# A nanobody and its interface with an AraC-type domain

The target is an AraC-type arabinose-binding/dimerisation domain-containing protein from the Patescibacteria group.

Target sequence: MKIDKTKHFDQDGFSGDFYVSNEDKKGFNALRVSVHGKHPRKKMIDTTRVYFVIDGEGTFTLNETKHNAKKNDLFVVEPGNEYEYEGTMNLFEFNVSPNNSFKAELL

Starting nanobody (VHH), numbered sequentially along the chain: EVQLVESGGGLVQPGGSLRLSCAASGFDDFFNAIIGWVRRAPGKGEELVARIIPFENATYYADSVKGRFTISADISKNTAYLQMNSLRVEDTAVYYCARLPNRRRRRREKPIWGQGTLVTVSS

Co-folded model of the target and the binder:
């Protein structure tokens, strides 16, 4: 299945486009994220969140550990873990949520 | 013009459940909205009970309600919900739905409030 249209989101410090949204109820989503600031800290509840760095640079803090982020890096946040990020970068984000909840807690 | 209309309040016994609804109209972009439930009890200040960012199902809960209340949204209906379980007498308040500021797009944006719906938890 080829995805021909997207749904845009725009928040403070990050924006992007869903190719597969939570509303599509596919058990996953898929989106491109443009980072131009700070993403708030979140805890994954029942969703595995995967980030791939397309280009640019920044940092990901996974639980207590801060990582530099650069092109081709991949970060995985499993349920129960916390993350935040900041920078000037483009990401591919993929979430696996078989029950279609996509739950995350803002901290 | 943006409007928020709450419903689902009422009288319930301790341990009971209620589901509040917040129907939004006139929103340009409910998908990107930040929707919250705020409660006000007589003689007390406001308390942010729960908050959701619908497009990513990112939620926040006050410690006083965590584990008992669940906020959700149905983007296709421009509606947010607050499922309140295991209700206690101290949950008695007027519950307001609000669109909270999105600083990215509108730095001078003020919250938009609904009219409120009364929840009374009493024996």
């Amino acid at each position: 299945m080829k995805i021909d249209k997207t749904k845009h989101f725009d928040q403070d410090g990050f924006s992007g486009d869903f190719y597969v949204s939570n509303e599509d109820k596919k058990g996953f989503n898929a989106l491109r994220v443009s980072v131009h600031g700070k993403h708030p800290r979140k805890k994954m509840i029942d969703t595995t969140r995967v980030y791939f760095v397309i280009d640019g640079e920044g940092t990901f803090t996974l639980n207590e550990t801060k990582h530099n982020a650069k092109k081709n890096d991949l970060f995985v946040v499993e349920p129960g873990n916390e993350y935040e990020y900041e920078g000037t970068m483009n990401l591919f984000e993929f979430n696996v949520s078989p029950n279609n909840s996509f739950k995350a807690e803002l901290l | 013009e943006v409007q928020l209309v709450e419903s689902g309040g009422g009288l319930v016994q301790p341990g009971g459940s209620l589901r509040l609804s917040c129907a939004a109209s006139g929103f340009d972009d409910f998908f990107n909205a930040i929707i919250g439930w705020v409660r006000r009890a007589p003689g007390k200040g406001e308390e942010l009970v729960a908050r959701i960012i619908p497009f990513e199902n990112a939620t926040y809960y006050a410690d006083s309600v965590k584990g008992r209340f669940t906020i959700s949204a149905d983007i296709s209906k421009n509606t947010a919900y607050l499922q309140m379980n295991s209700l206690r007498v101290e949950d008695t308040a007027v519950y307001y739905c609000a669109r909270l500021p999105n600083r990215r797009r509108r730095r001078r944006e003020k919250p938009i409030w609904g009219q409120g719906t009364l929840v009374t938890v009493s024996s």

Every structure here, and every verdict on whether binding rises, falls or holds, is computed rather than measured.

## The binding loops

What is the verdict on F to E at position 31 in CDR1, together with A to I at position 58 in CDR2: a help, a hindrance or neither?

A predicted hindrance. The parent, meaning the best design so far, remains the starting nanobody. The swaps replace an aromatic ring with an acid and enlarge a small side chain, but neither design is placed reliably on the target, so contacts cannot explain the result.

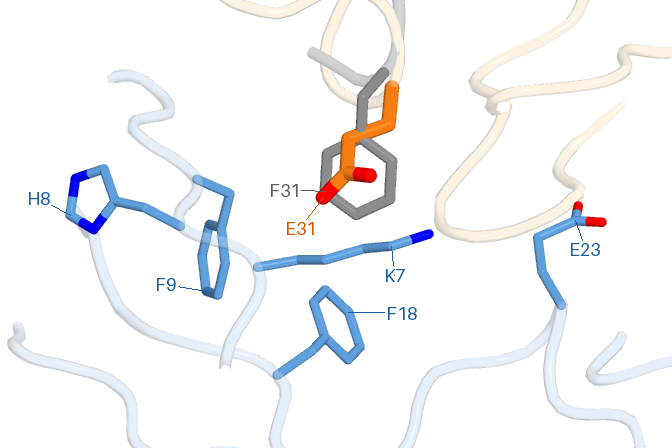
F to E at position 31 near target K7, H8, F9 and F18, with the old side chain gray, the new one orange and target residues blue. Here and below, any dashes link polar atoms that lie close in one sampled model; a bond that most other predictions lack is treated as absent in the text.

Is E to D at position 56 likely to make the binder stickier?

No, predicted binding is about unchanged, and the parent stays. This CDR2 swap keeps the negative charge on a shorter side chain, and the binder's placement remains uncertain.

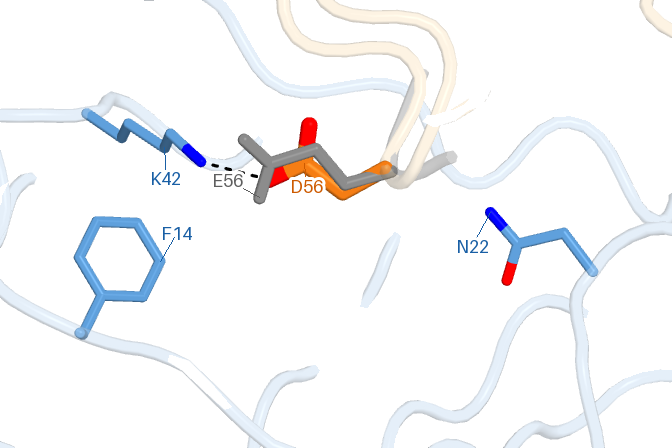
E to D at position 56, with target F14, N22 and K42.

Is a variant with E to D at position 56, N to W at position 57 and N to G at position 102 at least as good as the parent?

Yes, it is predicted to surpass it, and all three swaps are carried forward. The binder now has a defined placement. In CDR2, D56 forms a salt bridge with target K42 and a backbone hydrogen bond to target N22, while W57 rests against target N22, E23, S101 and F102. G102 in CDR3 makes no lasting contact. The broad tryptophan ring is a plausible anchor, since D56 alone makes little difference, but this round cannot divide the credit.

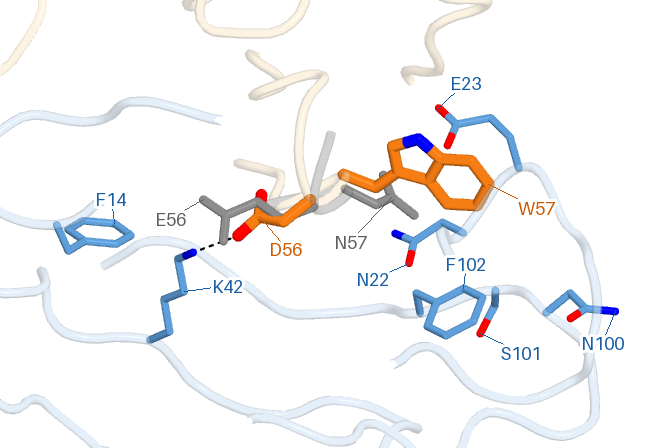
N to W at position 57 and E to D at position 56, with target N22, E23, K42, S101 and F102.

## The arginine stretch of CDR3

Does R to Y at position 105 undermine what the parent does well?

No, it keeps pace in the prediction, though it is not adopted. The arginine only grazes target D12 and the tyrosine finds no regular partner, so there seems little to lose.

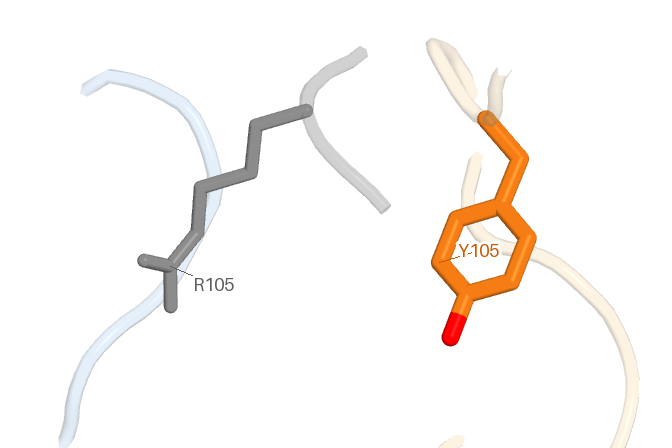
R to Y at position 105, with the old binder laid onto the new pose and no target residue close enough to draw.

With R to L at position 103, would the binder be expected to lose grip?

No, its modelled grip is about the same, and the parent stays. The arginine lies against target P40, whereas the leucine meets target Q11 and F14 and hydrogen-bonds to Q11 through its backbone. Binder R104 gains hydrogen bonds to the backbone of target G13 and H36, and binder A58 reaches target K42, but binder F55 leaves target F14. The gains and losses may cancel.

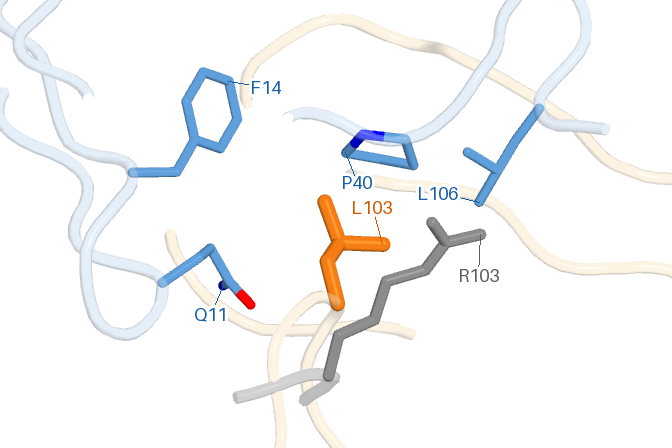
R to L at position 103, with target Q11, F14 and P40 and the old binder laid onto the new pose.

## CDR1 and CDR2

Is N to K at position 32 predicted to make binding tighter or looser?

Far looser in the prediction, so the swap is dropped. In CDR1, N32 sits against target F9 and D10 and hydrogen-bonds to the D10 backbone and to target Q11. With lysine, the binder has no dependable placement. A short amide can both donate and accept hydrogen bonds, and a long, charged side chain probably cannot reproduce that fit.

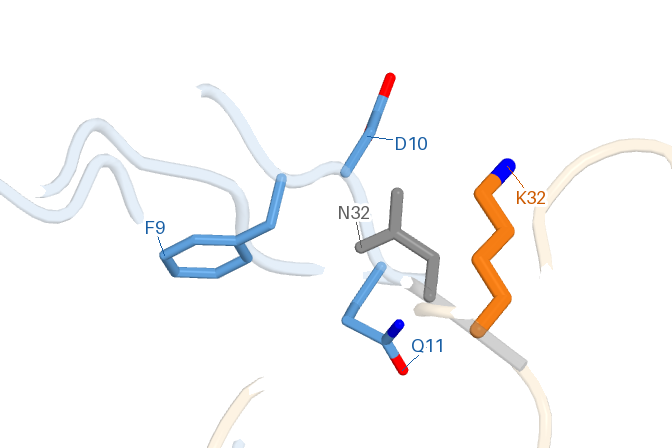
N to K at position 32, with target F9, D10 and Q11.

Taken together, are D to P at position 56 and W to F at position 57 a help, a hindrance or neither?

A large predicted hindrance, and neither is kept. The parent's salt bridge to target K42 and its tryptophan packing give way to an uncertain placement. Proline removes the charge and constrains the backbone, while phenylalanine offers a smaller ring. Either or both could be responsible.

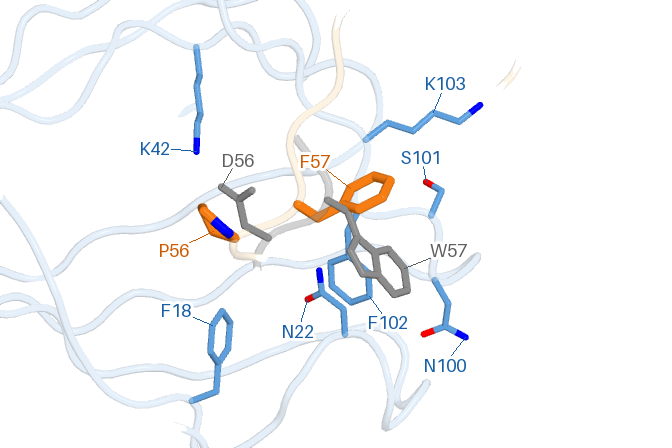
D to P at position 56 and W to F at position 57, laid onto the earlier design's pose, with target N22, K42, S101 and F102.

## CDR3 and the acidic position of CDR2

Is L to R at position 100 likely to make the binder stickier?

Yes, it is predicted to be stickier, and this variant becomes the parent. Neither side chain at this CDR3 position holds a contact with the target. Elsewhere, binder A58 now meets target K42 and binder R103 meets target D10. The benefit may be indirect, through loop shape or added positive charge facing an acidic part of the target.

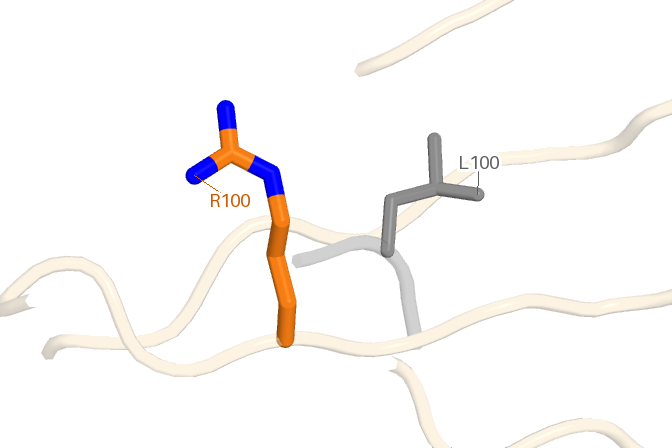
L to R at position 100, with no target residue close enough to draw.

Does D to I at position 56 give a binder at least as good as the parent?

No, it is predicted to fall far short, and D56 stays. The aspartate pairs with target K42 and bonds through its backbone to target N22, while the isoleucine variant cannot be placed with confidence. This single swap suggests that a branched hydrocarbon is a poor substitute for a short acid beside that lysine.

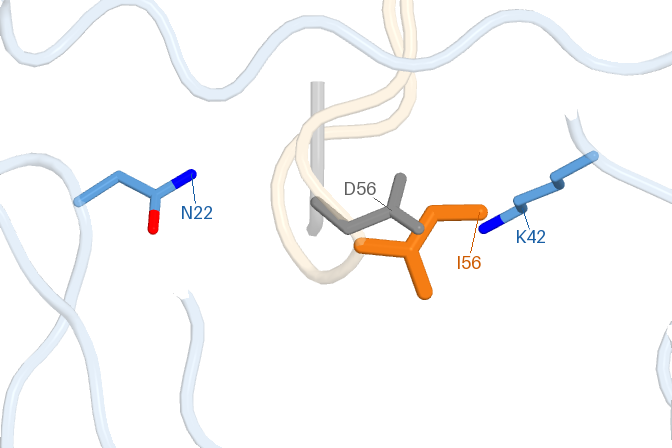
D to I at position 56, with target N22 and K42.

Does G to K at position 102 undermine the parent's strengths?

No, it is computed to keep pace, and the parent is retained. In this parent, G102 shares a backbone-to-backbone hydrogen bond with target D12. Lysine bonds to the backbone of target D10 instead. Binder W57 gains a hydrogen bond to target E23 while binder R103 loses its packing against target D10, which looks like an even trade.

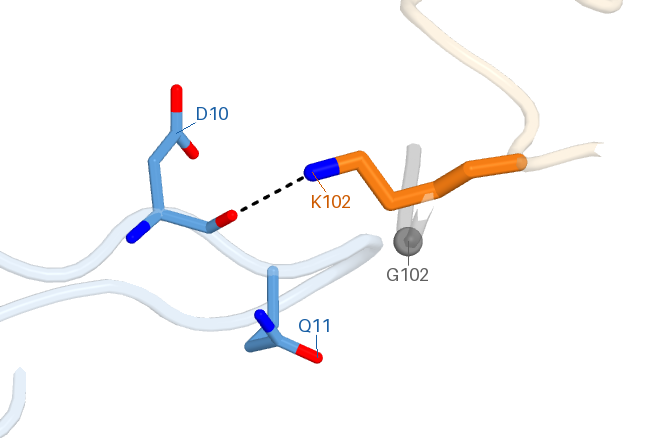
G to K at position 102, with target D10 and Q11 and the old binder laid onto the new pose.

Would R to I at position 100 be expected to cost the binder grip?

Yes, its predicted grip loosens, so R100 stays. Neither residue engages the target steadily, but binder R103 loses its contact with target D10. Arginine now outperforms both leucine and isoleucine here, which supports an indirect role in arranging CDR3 or supplying charge.

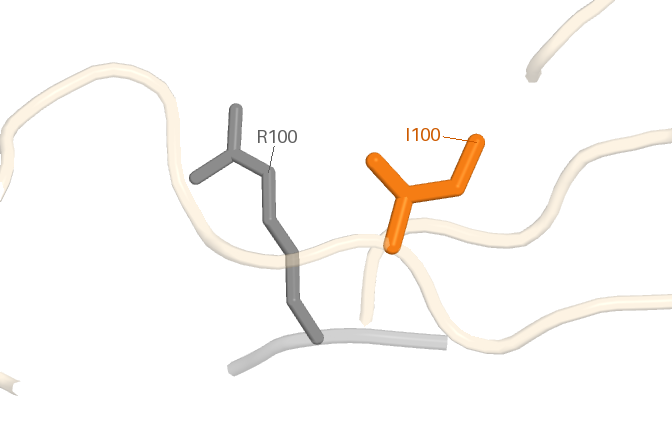
R to I at position 100, with no target residue near enough to show.

With D to N at position 56 and W to N at position 57, is modelled binding tighter or looser than the parent's?

Much looser, as modelled, and the pair is discarded. Neutral N56 only brushes target N22, K42 and F102, without the salt bridge. N57 hydrogen-bonds to the backbone of target S101 in place of the tryptophan's broad packing. Lost charge and lost surface probably both matter, though this round does not separate them.

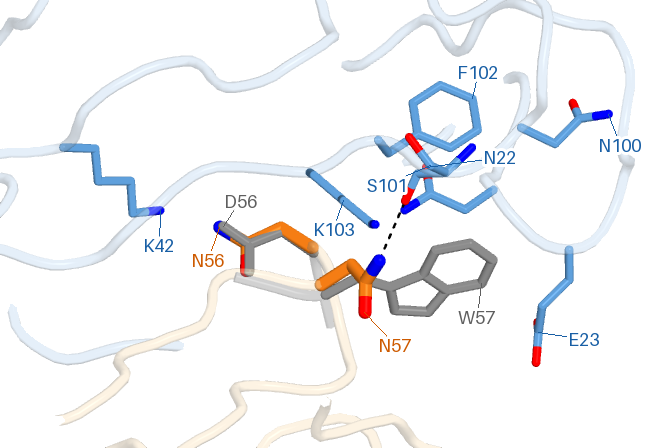
D to N at position 56 and W to N at position 57, with target N22, E23, K42, S101 and F102.

## The far end of CDR3

Do R to G at position 107 and R to K at position 108 together help, hinder or do neither?

They are predicted to help, and both enter the parent. Neither position touches the target consistently before or after, so contacts do not explain the gain. Added flexibility or less crowding of positive charges in the loop might contribute.

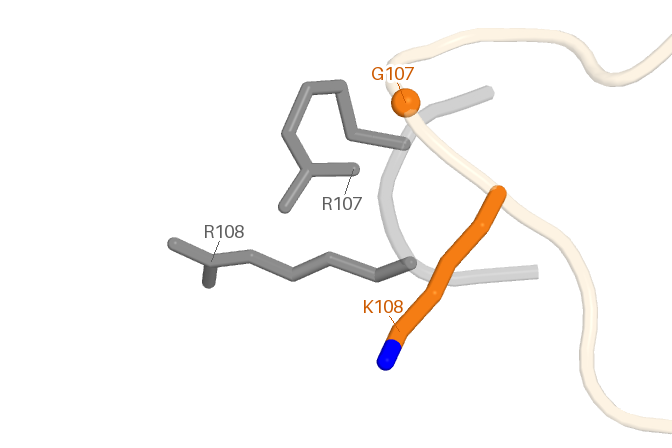
R to G at position 107 and R to K at position 108, with no target residue close enough to draw.

## CDR2 and its neighbouring loops

Is P to I at position 54 likely to make the binder stickier?

Yes, the prediction is a stickier binder, and the swap is carried forward. Neither residue has a persistent target contact. Replacing a rigid proline may let the neighbouring CDR2 residues settle better, but that is an inference.

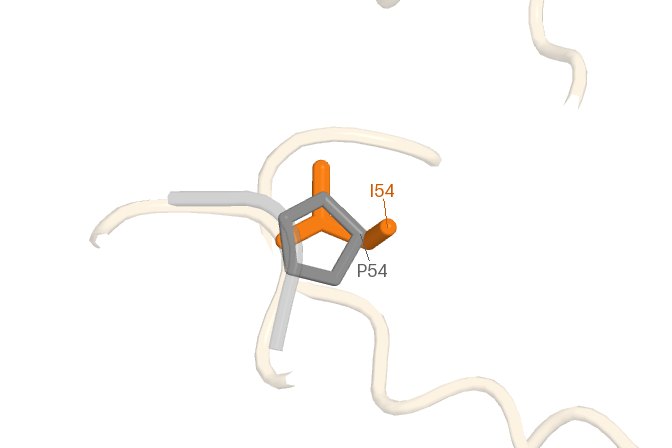
P to I at position 54, with no target residue near enough to show.

If the bar is matching the parent, does F to Q at position 55 clear it?

No, it falls far short in the prediction and is set aside. F55 nestles among target F9, Q11, F14 and F18, a largely aromatic patch, while glutamine keeps only F18. The binder also shifts, separating its W57 from target S101, its G102 from target D12 and its R103 from target D10. A polar amide may be poorly tolerated among these rings.

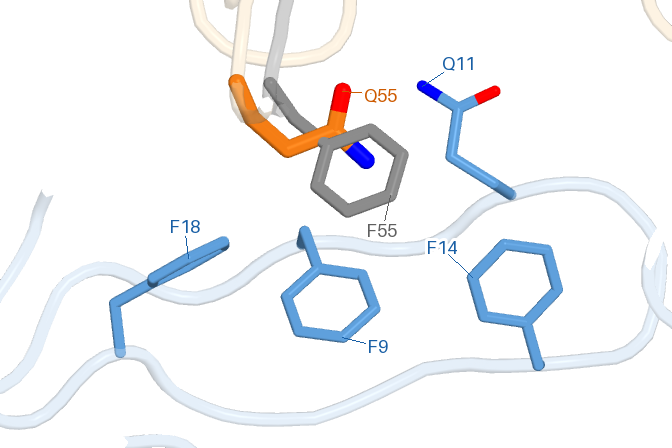
F to Q at position 55, with target F9, Q11, F14 and F18.

Do A to L at position 33, W to N at position 57 and G to T at position 102 undermine what the parent does well?

Yes, they weaken predicted binding, and none is kept. Position 33 in CDR1 has no stable contact either way. N57 again trades the tryptophan's packing for a hydrogen bond to the backbone of target S101. T102 lacks glycine's backbone bond to target D12, and binder R104 loses its salt bridge with that same residue. Losses in either CDR2 or CDR3 could account for the decline.

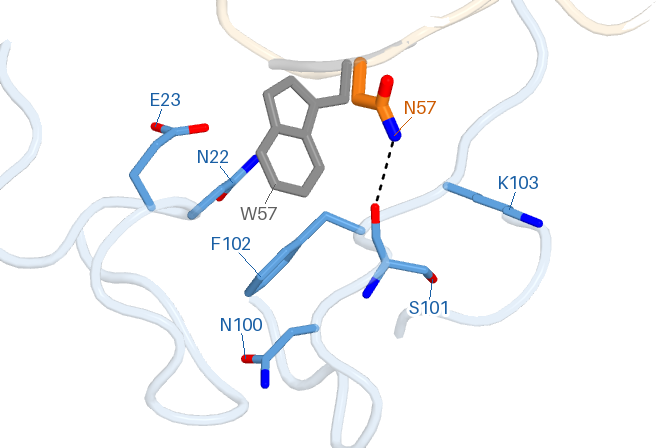
W to N at position 57, with target N22, E23, S101 and F102.

With F to A at position 55, would the binder be expected to lose grip?

No, its computed grip stays about the same, though the parent keeps F55. Alanine only skims target F9, F18 and N22, giving up most of the ring's packing, so contacts alone do not explain the tie. Taken with the glutamine result, it suggests that avoiding a polar group here matters more than filling the space.

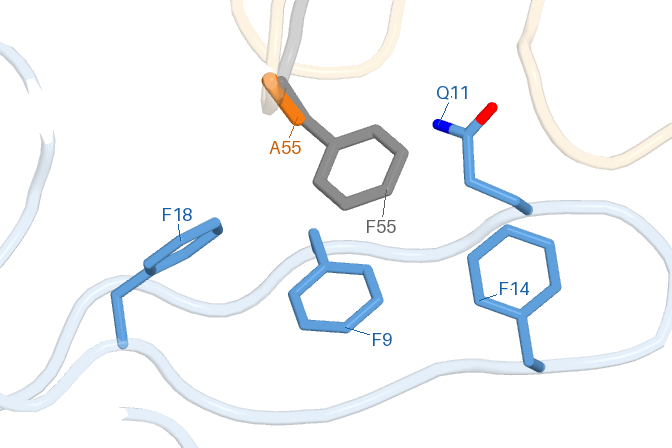
F to A at position 55, with target F9, Q11, F14 and F18.

## The whole interface

The best design overall carries I54, D56, W57, R100, G102, G107 and K108. It is predicted to bind far better than the start, with a confidently modelled interface.

Its sequence: EVQLVESGGGLVQPGGSLRLSCAASGFDDFFNAIIGWVRRAPGKGEELVARIIIFDWATYYADSVKGRFTISADISKNTAYLQMNSLRVEDTAVYYCARRPGRRRRGKEKPIWGQGTLVTVSS

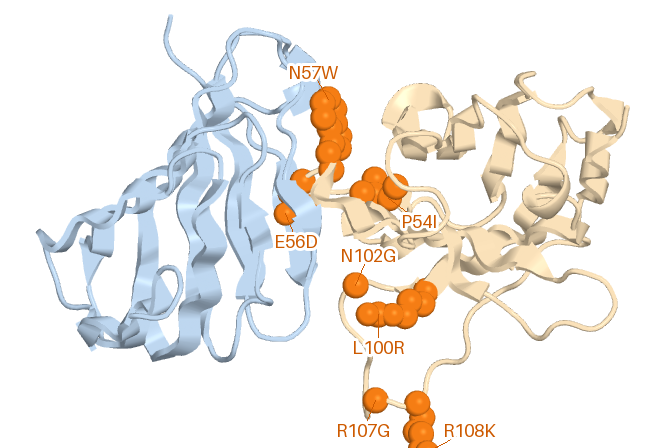
The final complex, with the target pale blue, the binder pale orange and side chains that differ from the start as orange spheres.

What does this target want from a binder?

The predictions favor a CDR2 with aspartate at 56 to pair with target K42 and tryptophan at 57 to cover target N22, E23, S101 and F102. They favor a nonpolar residue at 55, where alanine serves about as well as phenylalanine. In CDR1, they favor a short amide at 32 to bond with target D10 and Q11. Binder F31 lies against target K7, H8, F9 and F18, although no round tests it alone.

Several modelled contacts are untested. Binder T59 makes backbone bonds with target A104 and L106, and binder I53 also meets L106. In the framework, K66 pairs with target E105 and I75 touches target E23.

In CDR3, R103 and R104 form salt bridges with target D10 and D12 respectively, and the binder's G102 backbone also bonds to D12. This loop tolerates lysine at 102, leucine at 103 or tyrosine at 105. Away from direct contact, the predictions favor isoleucine at 54, arginine at 100 and the G107 and K108 pair.

They argue against lysine at 32, glutamine at 55, isoleucine at 56 or 100, and combinations that give up the acid at 56 or the tryptophan at 57.